# Minibinder mutations against an HTH marR-type domain-containing protein

The target was an HTH marR-type domain-containing protein from Nitrospirota.

Target sequence: MRRVARNGDENRILLVLLLRLVGDFRKILEPLRVTPSQAGVLLYLSHHPDARVTDTATALGVSLATLSRTVTALMHKRWVAKRRAVKDDRVVVLSLTRRGNTLARQIEQRGRPVSATLGERGRRALGMIPKGRRA

Starting binder: SLTEVFKEAIKEKYEKNGLKASEEGAENLARFLAELAGNNPEYREVVKNVLKQISIEDLQELMFFFAAFAQ

This is the structural model for those sequences.
Amino acid sequence: MRRVARNGDENRILLVLLLRLVGDFRKILEPLRVTPSQAGVLLYLSHHPDARVTDTATALGVSLATLSRTVTALMHKRWVAKRRAVKDDRVVVLSLTRRGNTLARQIEQRGRPVSATLGERGRRALGMIPKGRRA
Amino acid sequence: SLTEVFKEAIKEKYEKNGLKASEEGAENLARFLAELAGNNPEYREVVKNVLKQISIEDLQELMFFFAAFAQ
Repeated sequence: MRRVARNGDENRILLVLLLRLVGDFRKILEPLRVTPSQAGVLLYLSHHPDARVTDTATALGVSLATLSRTVTALMHKRWVAKRRAVKDDRVVVLSLTRRGNTLARQIEQRGRPVSATLGERGRRALGMIPKGRRA
Repeated sequence: SLTEVFKEAIKEKYEKNGLKASEEGAENLARFLAELAGNNPEYREVVKNVLKQISIEDLQELMFFFAAFAQ
């Protein structure tokens, strides 16, 4: 019959791994006082200057309402600027300020060591799950 | 491929929540999960089940980082 009890343990172990990764990425941001949503916007805009608000929400996989709140917070911190597009003033675009660009670089630099070890950390966590009849 | 299977599972989770997944994030997270599953079919179902269980909010946070940091 199926290994229902074993699969339940494997599900829990993998879920815990993913939640620990969330925590690790949050720890990168704590010294910079940046939330994960804010970091996502900063990093996206560092590679997509003058991105439309709607395109930014789609690219980050968030609702427009969620993006609007995040952008408002970033504007209060003077990391992001919002303006109307030159060729169509009905279009609102987002860009990083100089402070915002500096912060995006810091986020990238801090995240690189964590990203570089993801495969090893995942394999180590799953190595705690008893492997079946596989080589 | 396992990457495509997991990428579609991630996109489906987002769509069920009224969202569109980041292409880069979904591809990068799916690749990471496919590496973890390797050749092991049992882990394919584990990954799919976990993607159903994880909250959309935690998944979005993972996706932010995988879009930005995994290359």

Every structure and outcome here reflects a computational model's reading of the interface, not a laboratory measurement.

## Binder helix 4 and the loops

The first mutant was p.Gln60Trp/p.Phe69His, in binder helix 4. Gln60 had hydrogen-bonded to the target's Gly61 backbone, while Phe69 lay among target Phe25, Leu43, Ile107, Glu108 and Gly111. It ranked far worse than its parent, the starting design, and could not be placed reliably. A more polar ring may have suited that largely nonpolar pocket poorly, though the mutations were not separated.

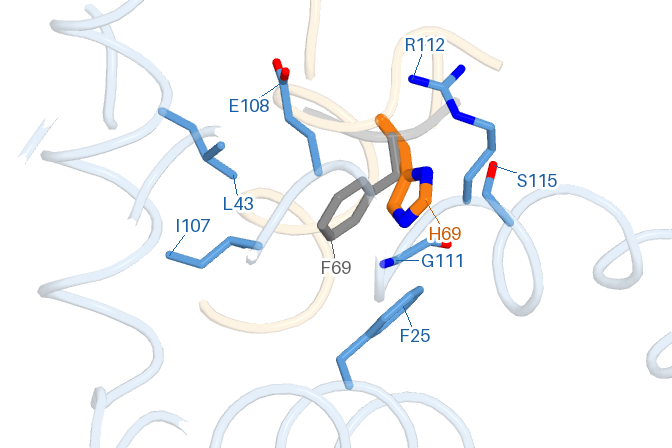
Binder p.Phe69His laid onto the parent's pose, old side chain gray and new orange, with target residues including Phe25, Leu43 and Ile107 in blue. In every panel, a dashed line is a polar contact in that particular model; a bond that most other predictions lack is treated as absent in the text.

In p.Asn39Lys/p.Tyr43Asp, two loop residues changed: Asn39 had no lasting partner, and Tyr43 rested against target Glu10. The pair came out far behind in the prediction. No dependable complex emerged, possibly because aspartate brought negative charge toward Glu10.

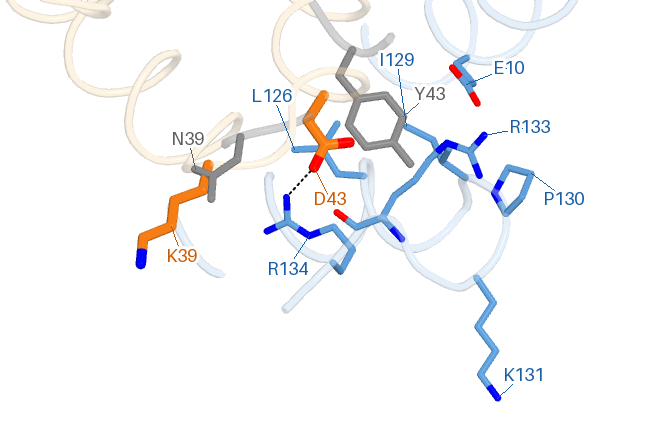
Binder p.Asn39Lys/p.Tyr43Asp near target Glu10, Leu126 and Ile129.

Back in helix 4, p.Phe64Ala/p.Phe65Ile removed two rings. Phe64 had touched target Pro36, Ser37, Leu60 and Val62, and Phe65 had met target Phe25. The mutant was far inferior by the score. Its position became uncertain, plausibly through lost hydrophobic bulk.

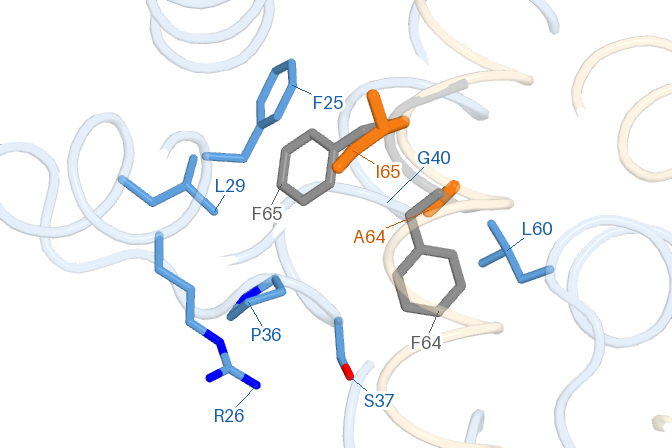
Binder p.Phe64Ala/p.Phe65Ile with target Phe25, Pro36 and Leu60.

The loop mutations p.Ala21Thr/p.Glu42Lys replaced Ala21, which grazed target Thr58, and Glu42, which sat near the like-charged target Glu10. This mutant ranked better and became the parent. Lys42 lightly touched Glu10, Thr21 brushed target Thr58, Ala59 and Gly61, and binder Ser22 now bonded to the backbone of Thr58 instead of Ala59. Relief of repulsion was a likely contributor, although Thr21 may also have mattered.

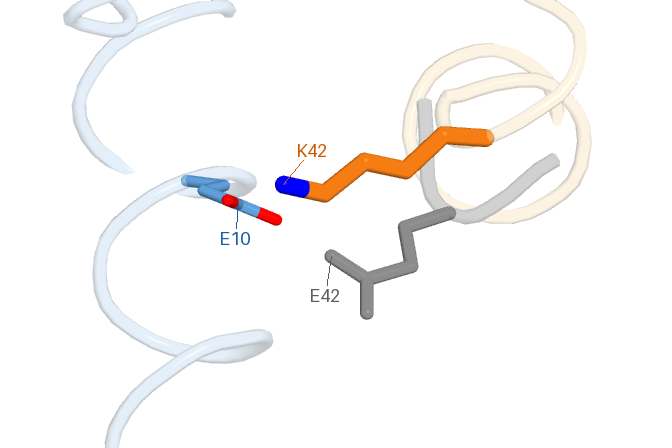
Binder p.Glu42Lys beside target Glu10, with the old binder laid onto the new pose.

## Around target Leu18, Phe25 and Thr58

Next came p.Leu33Phe/p.Phe66Asp. Leu33 in helix 2 had contacted target Leu18, and Phe66 in helix 4 had reached target Phe25 and Leu118. The ranking was essentially unchanged, so the parent stayed. Phe33 still met Leu18, whereas Asp66 had no steady partner. Either the Phe66 ring was dispensable or the mutations offset each other.

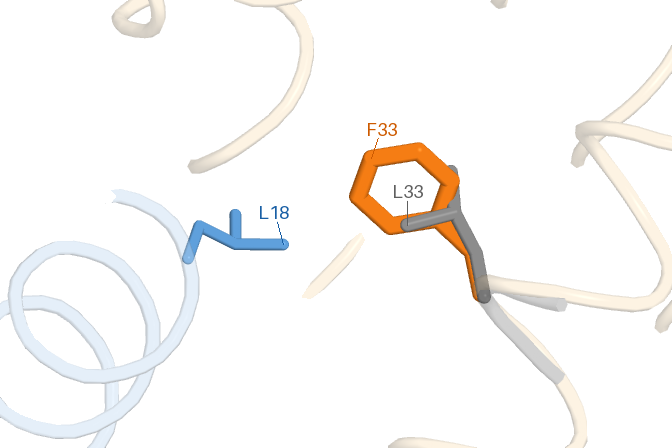
Binder p.Leu33Phe beside target Leu18.

Mutant p.Lys20Asn/p.Gly25Asp altered loop residue Lys20, which skimmed target Thr58 and Gly61, and Gly25 in helix 2, which grazed target Ala59. It ranked far worse. Both light contacts persisted and offered no explanation, though elsewhere binder Leu36 lost target Leu18 and Leu118.

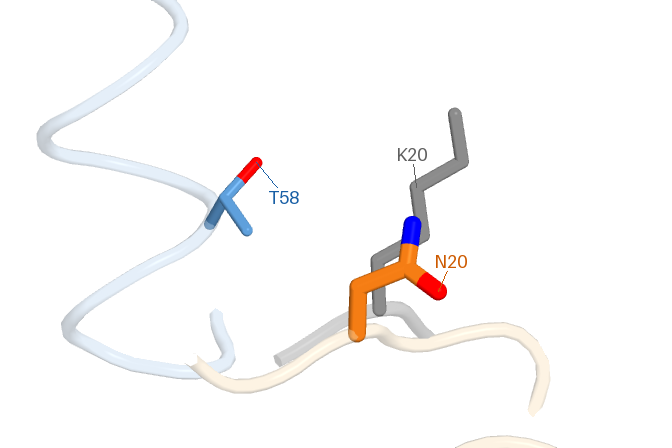
Binder p.Lys20Asn near target Thr58.

With p.Lys20Ile/p.Phe65Ile, the same peripheral lysine changed alongside the ring facing target Phe25. The prediction put this mutant far behind, with no reliable placement. Both mutants carrying Ile65 had now fared alike, suggesting that a smaller, branched side chain could not replace the ring.

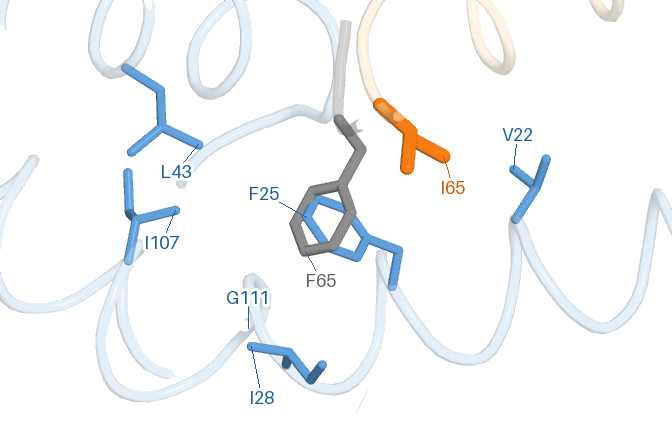
Binder p.Phe65Ile among target Phe25, Leu43 and Ile107.

The pair p.Leu19Ala/p.Phe64Leu shortened loop residue Leu19, which lay against target Val62 and Ser63, and Phe64, which spanned target Pro36, Ser37, Gly40, Leu60 and Val62. It was inferior by the score. Ala19 made no lasting contact and Leu64 kept only Leu60 and Val62, so both were probably too small to cover this surface.

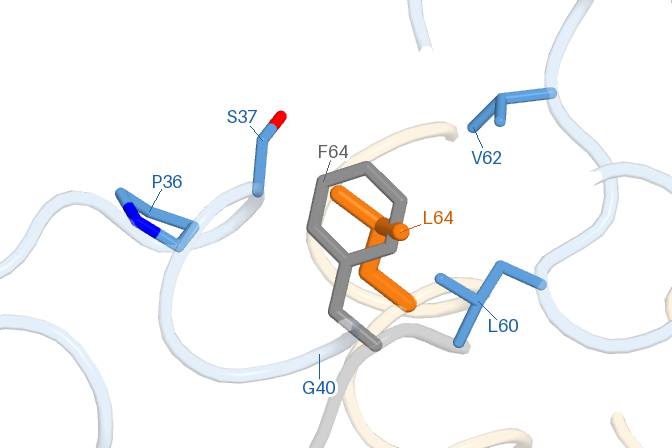
Binder p.Phe64Leu with target Pro36, Gly40, Leu60 and Val62.

In p.Lys42Arg/p.Leu62Asp, the lysine near target Glu10 changed together with helix 4's Leu62, which nestled against target Leu18 and Val22. The combination was expected to hurt greatly. No trustworthy arrangement was found. Since arginine preserved the positive charge, a carboxylate on the hydrophobic patch seemed the likelier cause.

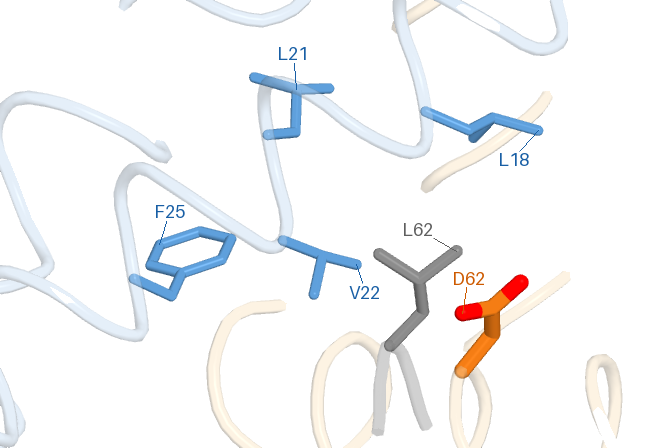
Binder p.Leu62Asp facing target Leu18, Leu21, Val22 and Phe25.

Mutant p.Thr21Pro/p.Gln53Arg replaced Thr21, loosely touching target Thr58, Ala59 and Gly61, and helix 3's Gln53, hydrogen-bonded to target Asn11. It ranked far worse. The binder shifted, Arg53 only grazed Asn11, and binder Ser22 lost its backbone bond to Thr58. Proline may have constrained the loop, or arginine may have fitted the amide's site poorly.

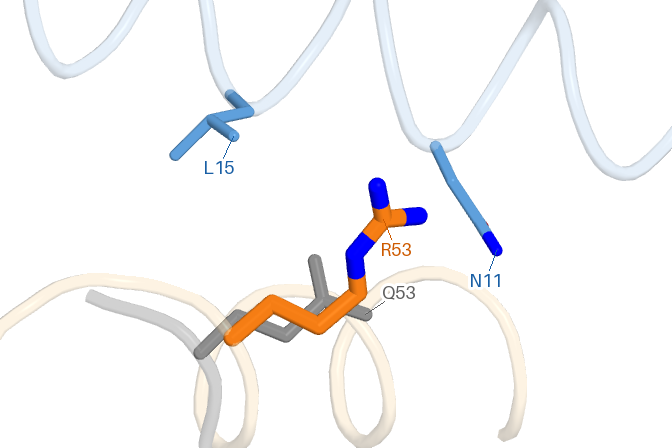
Binder p.Gln53Arg near target Asn11 and Leu15.

## The target surface around Leu60 and Pro36

Before p.Tyr14Phe/p.Met63Leu, Tyr14 in helix 1 leaned on target Gly61 and Met63 in helix 4 on target Leu60. The mutant came out ahead, and both mutations were carried forward. Each new residue kept the same partner, so the contacts did not explain the gain; a snugger nonpolar fit was one possibility.

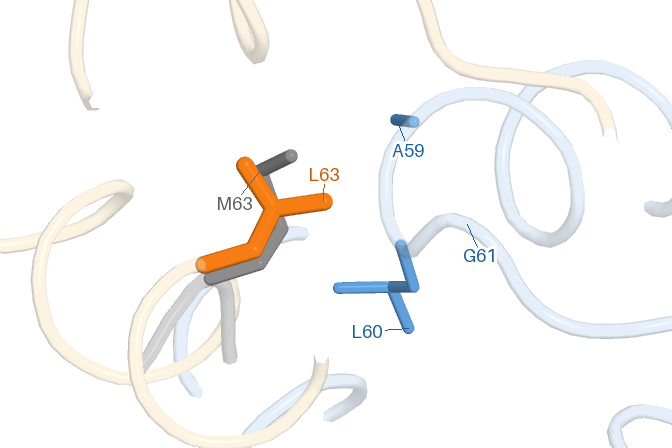
Binder p.Met63Leu beside target Ala59, Leu60 and Gly61.

Mutant p.Lys20Ala/p.Phe64Lys removed the lysine skimming target Thr58 and Gly61 and introduced one where Phe64 met a patch including target Phe25, Pro36, Leu60 and Val62. By the score it was far inferior. Lys64 hydrogen-bonded to target Ser37 and touched Leu60, which apparently could not compensate for the ring's broad coverage.

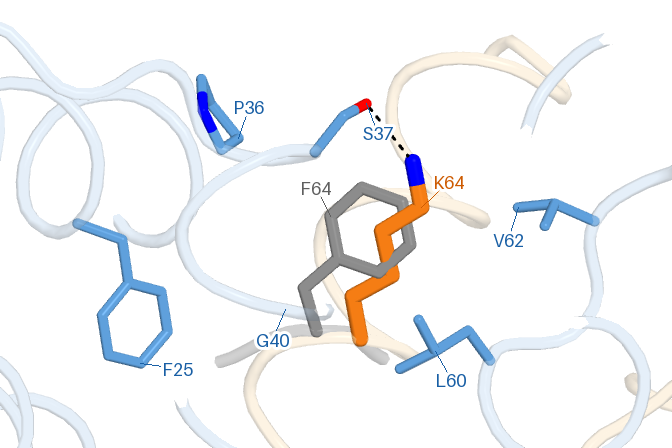
Binder p.Phe64Lys among target Pro36, Ser37, Leu60 and Val62.

For p.Phe14Gln/p.Val50Ala, the original partners were target Gly61 for Phe14 and target Asn11 and Leu15 for helix 3's Val50. This mutant fell far behind. Gln14 had no steady contact, Ala50 met target Leu14 instead, and binder Leu19 left target Val62 and Ser63. The ring at position 14 may have supported the neighboring binder loop.

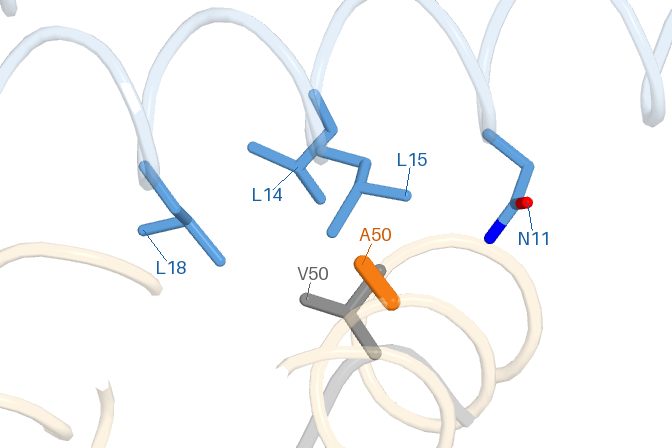
Binder p.Val50Ala with target Asn11, Leu14, Leu15 and Leu18.

The mutations p.Lys20Leu/p.Leu63Gln changed the lysine near target Thr58 and Gly61 and the leucine resting on target Leu60. Together they ranked worse. Leu20 settled against Gly61 and Gln63 bonded to the Leu60 backbone, but binder Phe14 and Leu19 lost their contacts with target Gly61 to Ser63. The new interactions seemed to be worth less than the old.

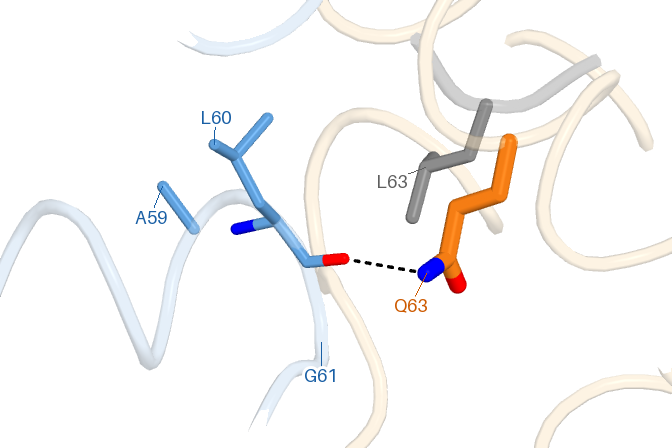
Binder p.Leu63Gln near target Ala59, Leu60 and Gly61.

Within helix 4, p.Glu61Leu/p.Ala67Tyr replaced Glu61, which formed a salt bridge with target Arg26 and touched target Val22 and Pro36, and Ala67, which had no lasting partner. The mutant was superior by the score and became the parent. Leu61 lay against target Phe25, Arg26 and Pro36. Tyr67 reached target Tyr44, His48, Ala59 and Leu60 and hydrogen-bonded to the Ala59 backbone. The added packing probably outweighed the lost salt bridge, though neither mutation was tested alone.

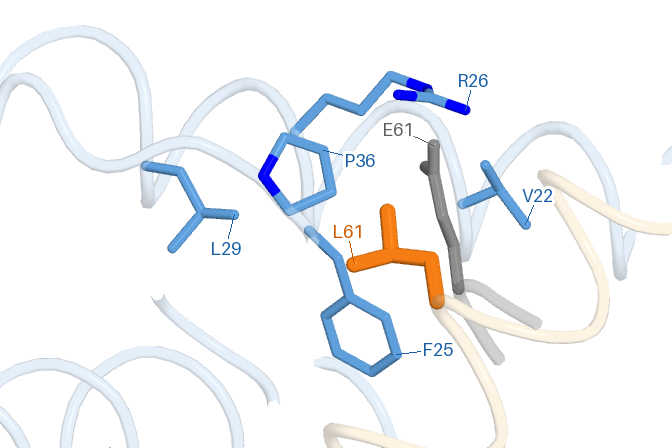
Binder p.Glu61Leu among target Val22, Phe25, Arg26 and Pro36.

Both residues changed in p.Phe14Met/p.Gln60Arg had engaged target Gly61, Phe14 through its ring and Gln60 through a hydrogen bond. The result ranked far worse. Arg60 preserved the bond while Met14 lost contact, again consistent with a preference for a ring at position 14.

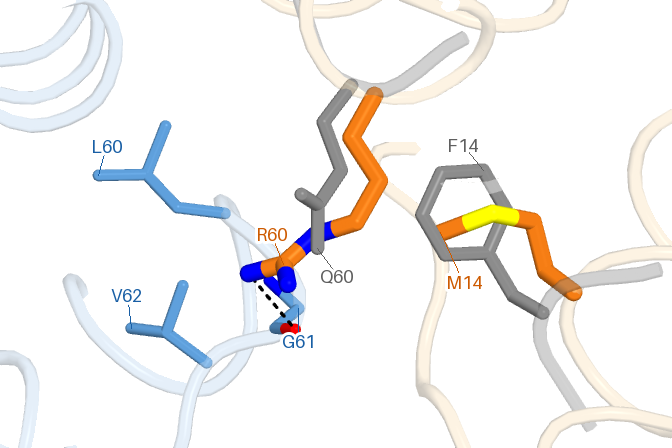
Binder p.Phe14Met/p.Gln60Arg around target Leu60, Gly61 and Val62.

Mutant p.Phe14Tyr/p.Leu63Lys restored tyrosine against target Gly61 and replaced the leucine touching target Leu60. It came out far behind. Tyr14 kept its contact, but Lys63 bonded to the target Ala59 backbone and binder Tyr67 lost its own bond there. As with glutamine, trading nonpolar contact for a hydrogen bond at position 63 appeared costly.

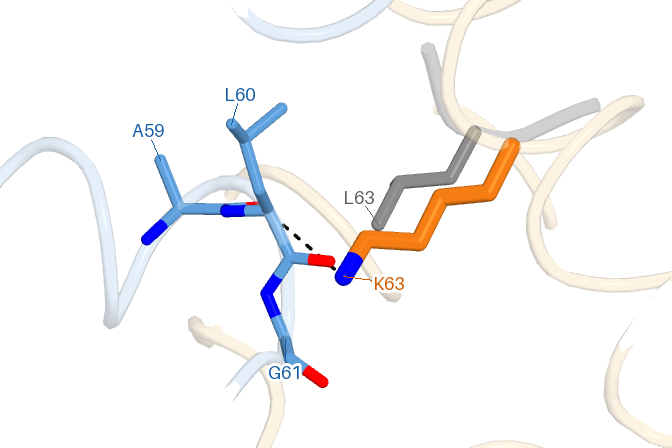
Binder p.Leu63Lys beside target Ala59, Leu60 and Gly61.

In p.Phe64Asp/p.Gln71Asn, Phe64 had covered target Pro36, Gly40, Leu60 and Val62, while terminal Gln71 brushed target His47 and Arg112. These mutations were expected to hurt severely. Asp64 retained only Gly40, and Asn71 grazed Arg112. A short, charged side chain likely left the hydrophobic patch unfilled.

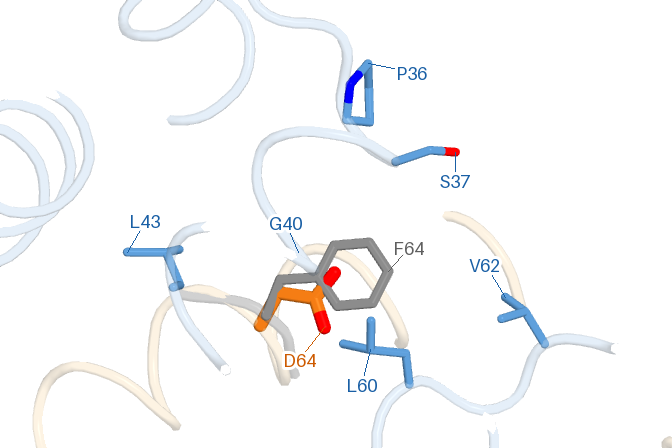
Binder p.Phe64Asp with target Pro36, Gly40, Leu60 and Val62.

## The whole interface

The best design carried p.Tyr14Phe/p.Ala21Thr/p.Glu42Lys/p.Glu61Leu/p.Met63Leu/p.Ala67Tyr. It ranked far better than the start, and its interface was predicted with confidence.

Final binder: SLTEVFKEAIKEKFEKNGLKTSEEGAENLARFLAELAGNNPKYREVVKNVLKQISIEDLQLLLFFFYAFAQ

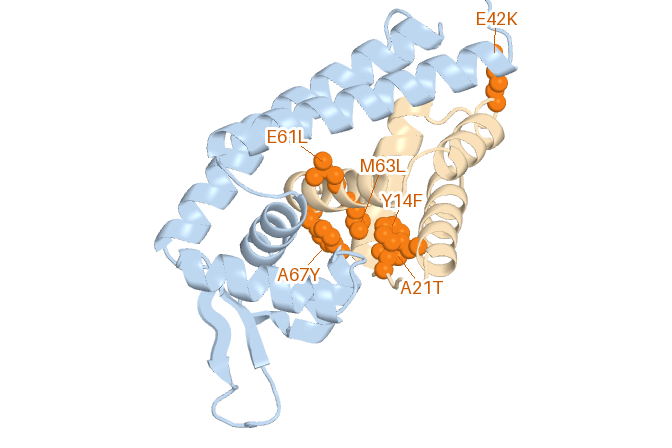
The final complex, with the target pale blue, the binder pale orange and side chains differing from the start as orange spheres.

The predictions favored a largely hydrophobic binder helix 4: phenylalanine at 64 and 65, leucine at 61, 62 and 63, and Tyr67 combining ring contact with a bond to the target backbone. Phe69 stayed beside target Phe25, while Phe66 appeared less essential. Around this core, they favored an aromatic residue at 14 and leucine at 19 against the target's Gly61 to Ser63 loop, lysine at 42 and tyrosine at 43 near target Glu10, and hydrogen-bonding glutamines at 53 and 60.

They disfavored smaller side chains at binder positions 64 and 65, polar or charged ones at 62 to 64, and acidic ones near target Glu10. Because all mutations came in pairs, these preferences remained inferences, best supported at Phe64, where every replacement accompanied a worse ranking.